# Minibinder design against an ASCH domain protein from Paeniclostridium sordellii

The target was an ASCH domain-containing protein from Paeniclostridium sordellii. Its site combined strands near the N-terminus with neighboring loops and helices, offering exposed backbone, basic side chains and hydrophobic patches to a 94-residue minibinder.

Target sequence: MKHIMHLKNDYFNLIDKNLKSIELRIYDQKRRLISVGDNIEFVNSLDAKTSILVEVTNIEIFRSFKDLIEHTDKKLLGWAHLSEDTILDKLREIYSIDDENKFGVVKITFKKIER

Starting binder: GEMSEEEEEEEKKEEFKQRILNVLRKKLDKLMEKLAREFKLEEYGKILRERLKEYIEEVVKDPEVTEEEDKKFITPEFLEEVRDILEDEIGSMV

Co-folded model of the target and the binder:
Amino acid sequence: MKHIMHLKNDYFNLIDKNLKSIELRIYDQKRRLISVGDNIEFVNSLDAKTSILVEVTNIEIFRSFKDLIEHTDKKLLGWAHLSEDTILDKLREIYSIDDENKFGVVKITFKKIER
Amino acid sequence: GEMSEEEEEEEKKEEFKQRILNVLRKKLDKLMEKLAREFKLEEYGKILRERLKEYIEEVVKDPEVTEEEDKKFITPEFLEEVRDILEDEIGSMV
Repeated sequence: MKHIMHLKNDYFNLIDKNLKSIELRIYDQKRRLISVGDNIEFVNSLDAKTSILVEVTNIEIFRSFKDLIEHTDKKLLGWAHLSEDTILDKLREIYSIDDENKFGVVKITFKKIER
Repeated sequence: GEMSEEEEEEEKKEEFKQRILNVLRKKLDKLMEKLAREFKLEEYGKILRERLKEYIEEVVKDPEVTEEEDKKFITPEFLEEVRDILEDEIGSMV
């Protein structure tokens, strides 16, 4: 199955440079459709004709971003230079604690597909 | 190259969608700047998502953005796609 996700240019480029191989999201209805072996097409926000095709290699569900980050190598997120506390602060800016508690969170691990 | 009428129509729809998205991206950036100036960055993603619905309604009705020939593209499916794209991008700002 193929999924489409749109990314801001900076994060798109981290995947392109092989500096990011994990995506974090609230485990909402849309993310619950994603399974290991599926494809994701990441589309660049600055240029809709530019995309990267990846294969989902692992899906891990956690009760909180704190638990997720404790079980994650920060280098794979593209944030190797930030502390865990800084990463969690950024996640709380994007996602509410209510949504985190209601849906849980997901770590999607992927690899680029050769073109 | 030569394009069918259907291909020309789809290209115009895509061009309109990108024009709408770019205006909405700028509005979201300005809201983010306002929240930073007011020291209200906590849960800014929630605020952006709540305002996005209102911004979409405003932008599609703005004659500076939406021409008469574009109005045929404004369907519930088109509006949902625009919102879905921008919500993905808000979530990728981490």

All structures and effects came from computation, with no experimental measurement. Each design was made from, and compared with, the template, meaning the best binder up to that point. Swaps always refer to binder residues.

## Arg49→Met

Arg49, in helix 2, hydrogen-bonded to the backbone of target Ile94. Replacing it was predicted to diminish binding, and the template was kept. The variant could not be placed reliably on the target. Methionine has no side-chain hydrogen-bond donor, so the loss of that anchor was a likely cause.

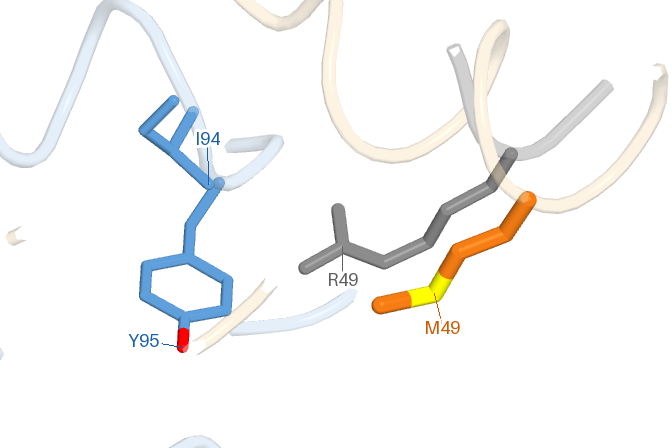
Arg49→Met near target Ile94 and Tyr95, with the old side chain in gray, the new one in orange and target residues in blue. Only one of the repeated predictions is pictured each time, with dashes for its possible hydrogen bonds; the text counts only contacts that most of the models share.

## Glu14→Lys + Asp88→Ser

Glu14, in helix 1, grazed target Ala48. Asp88, in helix 4, hydrogen-bonded to the backbone of target His6 and formed salt bridges with target Arg25, Lys30 and Arg31. Predicted binding was sharply reduced, and the pair was dropped. No dependable binding mode emerged. Uncharged serine cannot balance that basic cluster, which made it the likelier culprit, although neither swap was tested alone.

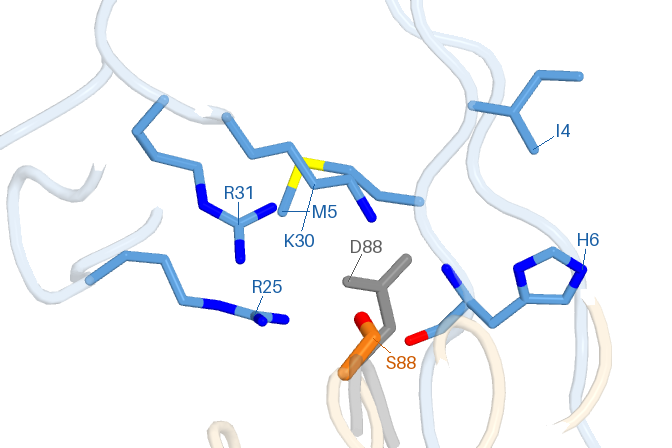
Asp88→Ser overlaid on the template's pose, with target His6, Arg25, Lys30 and Arg31.

## Gly91→His + Val94→Phe

Gly91, in helix 4, lay at the edge of contact with target Arg25, Ile94 and Tyr95. The terminal Val94 rested against target Trp79, Leu91 and Ile94. The combination was predicted to be neutral and was not adopted.

Histidine hydrogen-bonded to target Glu23, Arg25, Tyr95 and the Leu24 backbone, while phenylalanine additionally reached target Leu82 and Lys90. However, binder Asp88 lost its backbone bond to target Arg25, and binder Arg25 no longer rested on target Ser45. Gains and losses may have canceled.

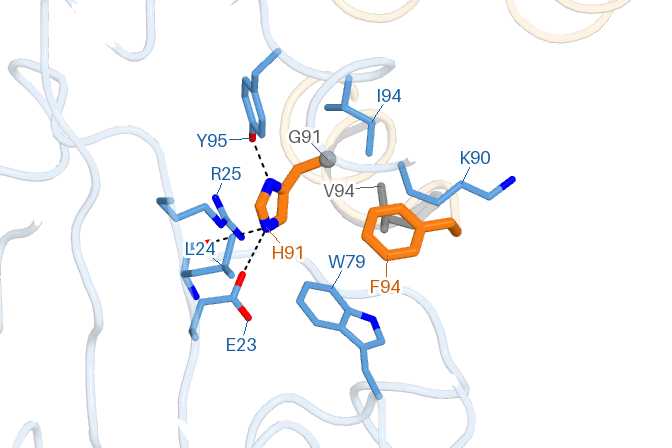
Gly91→His + Val94→Phe, with the old binder overlaid on the new pose, among target Glu23, Arg25, Trp79, Ile94 and Tyr95.

## Gln18→His + Gly45→Phe

Gln18, in helix 1, brushed target Ala48, and Gly45, in helix 2, shared a backbone hydrogen bond with target Glu93. This design ranked far worse and was discarded. Its position on the target was uncertain. Glycine lets two backbones approach closely, so a phenyl ring may have forced them apart, though His18 could also have contributed.

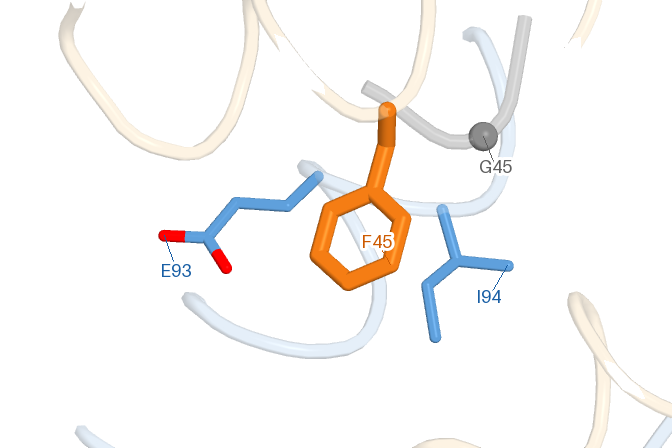
Gly45→Phe beside target Glu93 and Ile94.

## Met3→Leu + Tyr55→Glu

Neither Met3, in the N-terminal loop, nor Tyr55, in helix 2, touched the target consistently. Predicted binding was improved, and this design became the template.

The new residues also stayed off the interface. Elsewhere, binder Glu43 and Tyr44 gained hydrogen bonds to target Ile97 and Glu93, respectively, and binder Lys46 met target Ser96, while binder Val94 lost a bond to target Tyr11. A subtle repositioning of helix 2 may have been responsible.

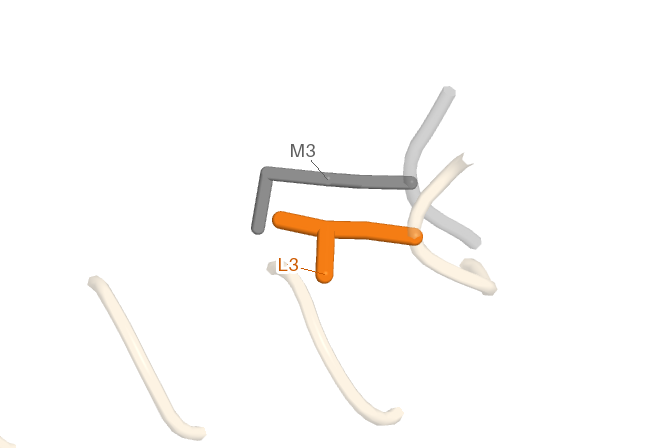
Met3→Leu, with no target residue close enough to show.

## Lys12→Leu + Tyr44→Arg

Lys12, in helix 1, had no lasting target partner. Tyr44, in helix 2, lay against target Glu93 and Ile94 and hydrogen-bonded to Glu93. The swaps were predicted to boost binding, and both were carried forward.

Arg44 formed a salt bridge with target Glu93, and binder Leu41 settled against target Asp89, Arg92 and Glu93. Binder Glu43 lost its contacts with target Ser96 and Ile97, and binder Gly45 its bond to target Glu93. Charge pairing plausibly explained the gain, but the share due to Leu12, still away from the target, was unknown.

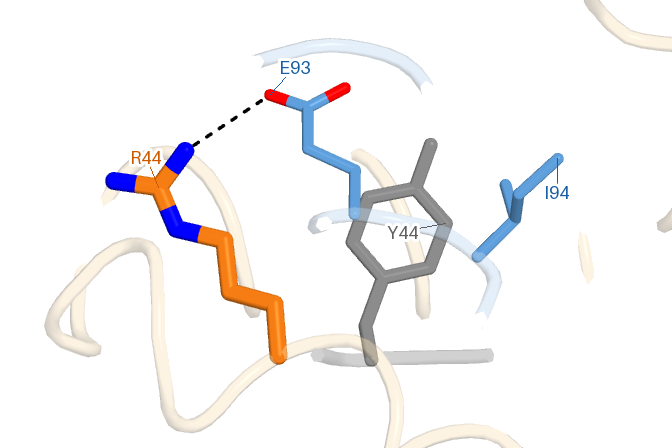
Tyr44→Arg beside target Glu93 and Ile94.

## Leu35→Ile

Leu35, in helix 1, made no regular contact with the target. The isoleucine version ranked better and took over as the template. It made no contact either, and binder Val94 lost touch with target Lys90. The interface offered no explanation, though packing within the binder may have changed.

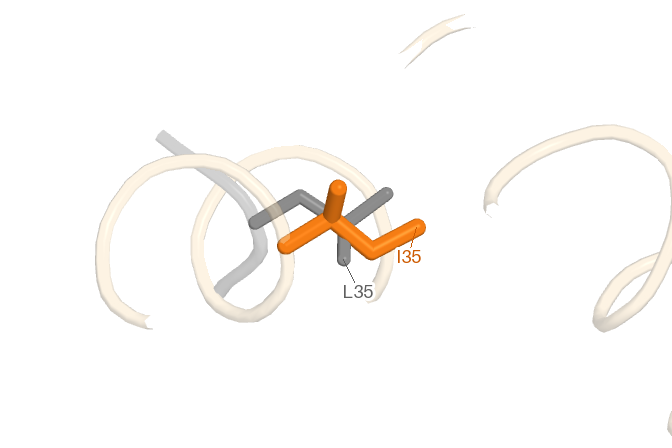
Leu35→Ile, with no target residue in range.

## Arg25→Asn + Glu87→Met

Binder Arg25, in helix 1, leaned on target Ser45 and hydrogen-bonded to its backbone. Glu87, in helix 4, skimmed target Arg25. The pair was predicted to be strongly deleterious and was rejected. No reliable complex was obtained. Asparagine may have been too short to reach target Ser45, and methionine removed a negative charge near the basic cluster, so either could have mattered.

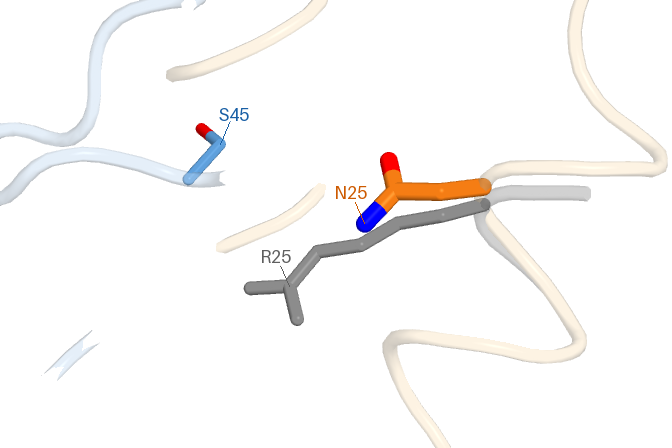
Binder Arg25→Asn beside target Ser45.

## Ile56→Val

Ile56, in helix 2, was not part of the interface. With valine there, predicted binding was reduced, so isoleucine stayed. Val56 remained off the target, and binder Val94 regained contact with target Lys90, which did not account for the decline. Removing a methyl group may have loosened the binder's fold.

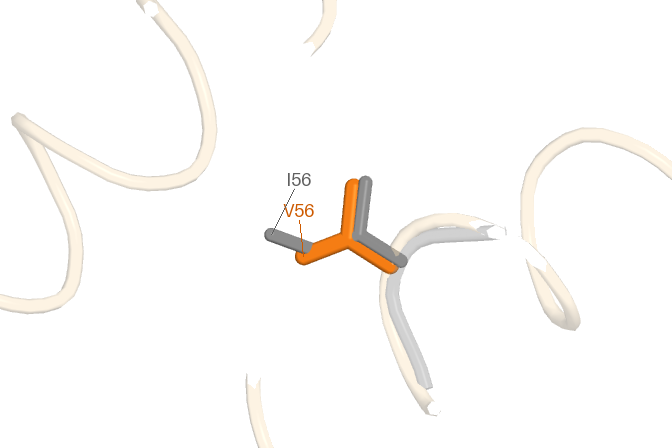
Ile56→Val, with no target residue nearby.

## Leu31→Ala + Thr66→Phe

Leu31, in helix 1, and Thr66, in a loop, both lacked persistent target contacts. Together the swaps were predicted to be beneficial, giving a new template.

Neither new side chain engaged the target. Binder Val94 gained contacts with target Leu77 and Lys90 and lost a backbone hydrogen bond to target Trp79. Any benefit was probably indirect and could not be assigned to one swap.

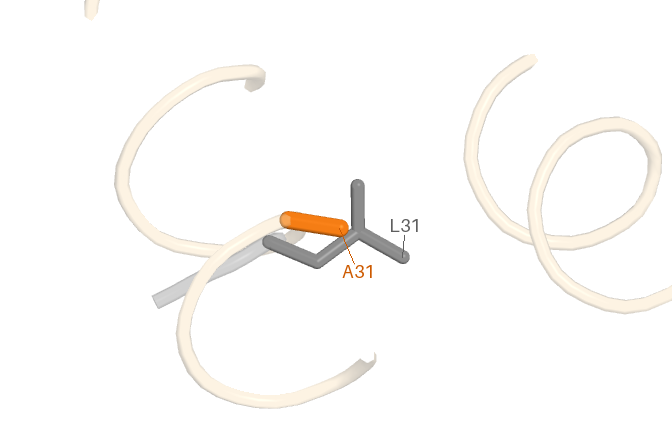
Leu31→Ala, with no target residue within drawing distance.

## Glu89→Asp

Glu89, in helix 4, lay against target His6, Leu7, Lys8 and Ser45 and shared a backbone hydrogen bond with His6. Shortening it was predicted to diminish binding greatly, and the template stood.

Asp89 made only a hydrogen bond to target Ser45. Helix 2 also changed: Gly45 traded target Arg92 for Glu93, and Lys46 left target Ser96. Because the charge was preserved, glutamate's extra reach appeared important.

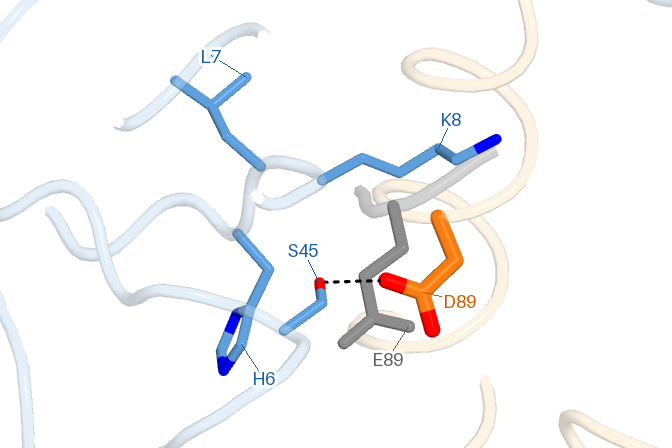
Glu89→Asp with target His6, Leu7, Lys8 and Ser45.

## Leu3→Glu + Pro63→Ala

Leu3 and Pro63 both sat in loops without stable target contacts. The design ranked much worse and went no further.

The replacements stayed clear of the target. Binder Lys46 lost target Ser96 and its salt bridge to target Asp98, despite some gains around the binder's C-terminus. Losing a rigid proline might have altered the fold, but the contacts did not show why such remote swaps mattered.

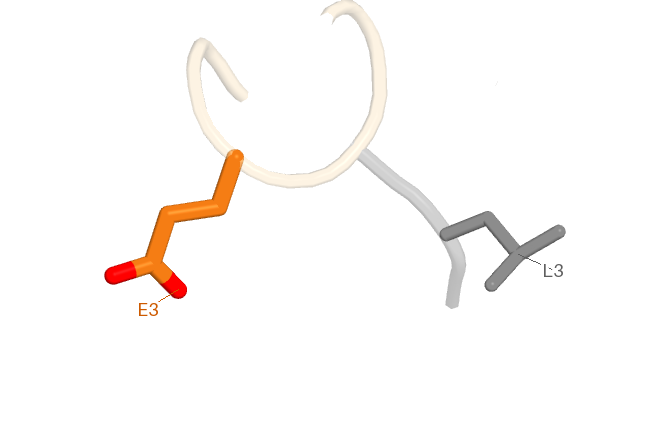
Leu3→Glu, with the old binder overlaid on the new pose and no target residue nearby.

## Gln18→Tyr + Glu89→Leu

Gln18 was marginally in contact with target Ala48, while Glu89 spanned target His6, Leu7, Lys8 and Ser45. Predicted binding was greatly reduced, and neither swap was retained.

Tyr18 hydrogen-bonded to target His6 and rested against Ala48. Leu89 kept three neighbors but lost target Lys8 and the backbone bond to His6. Binder Lys46 again lost both partners. The tyrosine's new contacts apparently could not offset these losses.

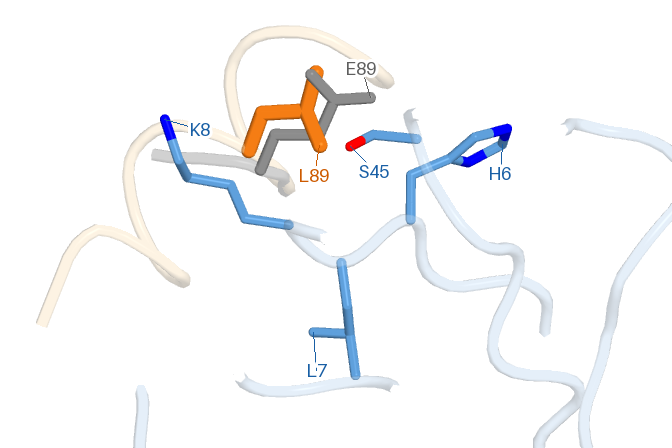
Glu89→Leu among target His6, Leu7, Lys8 and Ser45.

## Ile47→Val + Lys61→Glu

Ile47 and Lys61, both in helix 2, had no consistent target partners. Predicted binding was essentially unchanged, and the template remained. Neither replacement engaged the target, and no contacts shifted, consistent with these positions tolerating the swaps.

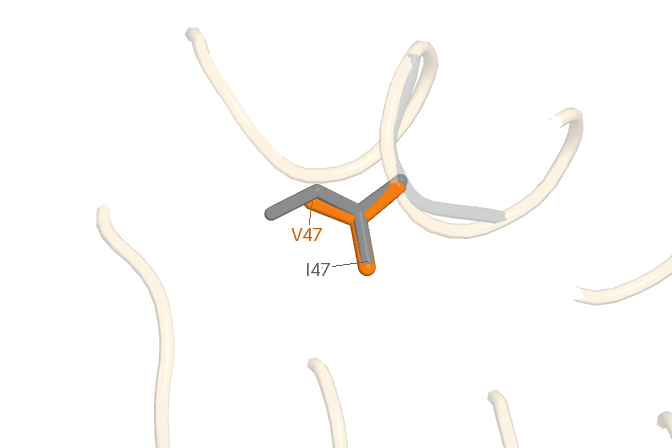
Ile47→Val, with no target residue close by.

## Leu48→Ala + Gly91→Ala

Leu48, in helix 2, lightly touched target Glu93 and Ile94, and Gly91 bordered target Glu23 to Arg25, Ile94 and Tyr95. These swaps were predicted to be highly deleterious and were set aside.

Ala48 no longer reached the target, while Ala91 pressed against target Arg25 and Tyr95. Binder Gly45 lost target Arg92, and binder Lys46 lost target Ser96. A cavity at position 48 may have unsettled helix 2. Simple crowding at 91 seemed less likely, since the larger histidine had been tolerated in an earlier pair.

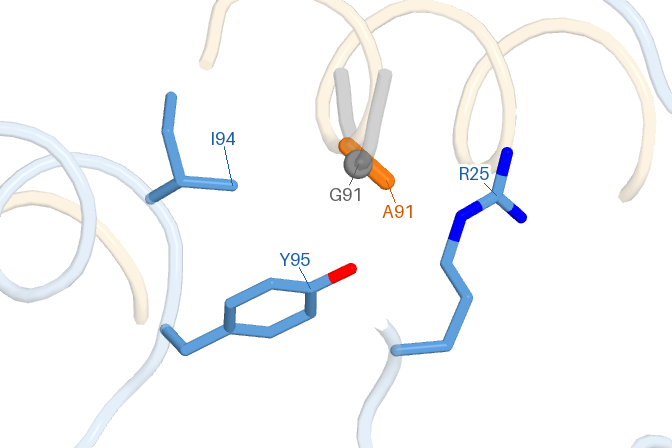
Gly91→Ala near target Arg25, Ile94 and Tyr95.

## Glu89→Leu

Here Glu89, the neighbor of target His6, Leu7, Lys8 and Ser45, was replaced alone. The design ranked far worse, leaving the template in place.

Leu89 again lost target Lys8 and the His6 backbone bond, and binder Lys46 lost target Ser96 and Asp98. Leucine was therefore sufficient for a large drop without Tyr18. Together with the aspartate result, this suggested that the position needed both length and a polar, probably acidic, tip.

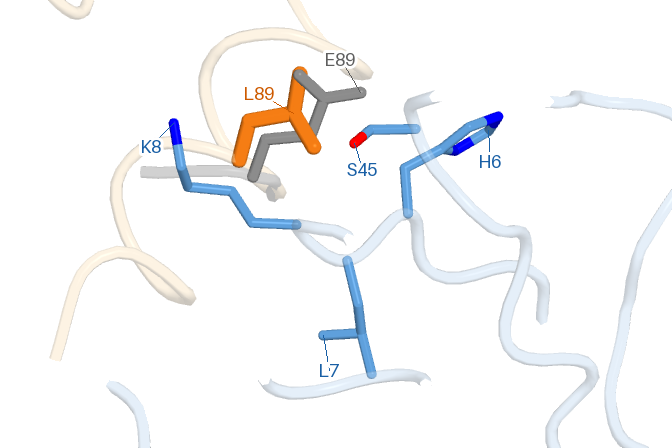
Glu89→Leu as a single swap, beside target His6, Leu7, Lys8 and Ser45.

## The final binder and what the target favored

The best design carried Met3→Leu + Lys12→Leu + Leu31→Ala + Leu35→Ile + Tyr44→Arg + Tyr55→Glu + Thr66→Phe. It ranked far better than the start, with a confidently predicted interface.

Final binder: GELSEEEEEEELKEEFKQRILNVLRKKLDKAMEKIAREFKLEERGKILRERLKEEIEEVVKDPEVFEEEDKKFITPEFLEEVRDILEDEIGSMV

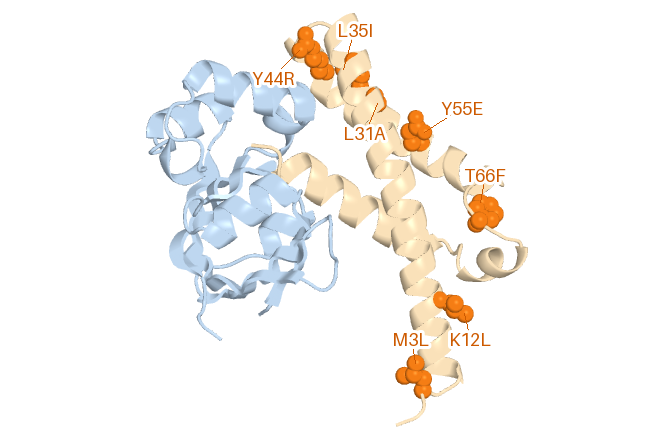
The final complex, with the target in pale blue, the binder in pale orange and side chains that differ from the start as orange spheres.

The predictions favored acidic side chains on binder helix 4: Asp84 and Asp88 facing the target's basic cluster, and a full-length Glu89 along target His6 to Lys8. On helix 2 they favored positive charges, with Arg44 at target Glu93, Lys46 at target Asp98 and Arg49 at the target Ile94 backbone, around a compact Gly45. Binder Arg25 held target Ser45, and hydrophobic Val94 covered target Leu77, Leu91 and Ile94. Among these positions, only 49 and 89 were tested singly.

The predictions argued against aspartate or leucine at binder position 89, methionine at 49 and valine at 56. Paired swaps also suggested avoiding bulk at 45, loss of charge at 88 and shorter side chains at 25 or 48. Positions away from the interface moved predicted binding in both directions, and added contacts alone did not ensure a better design.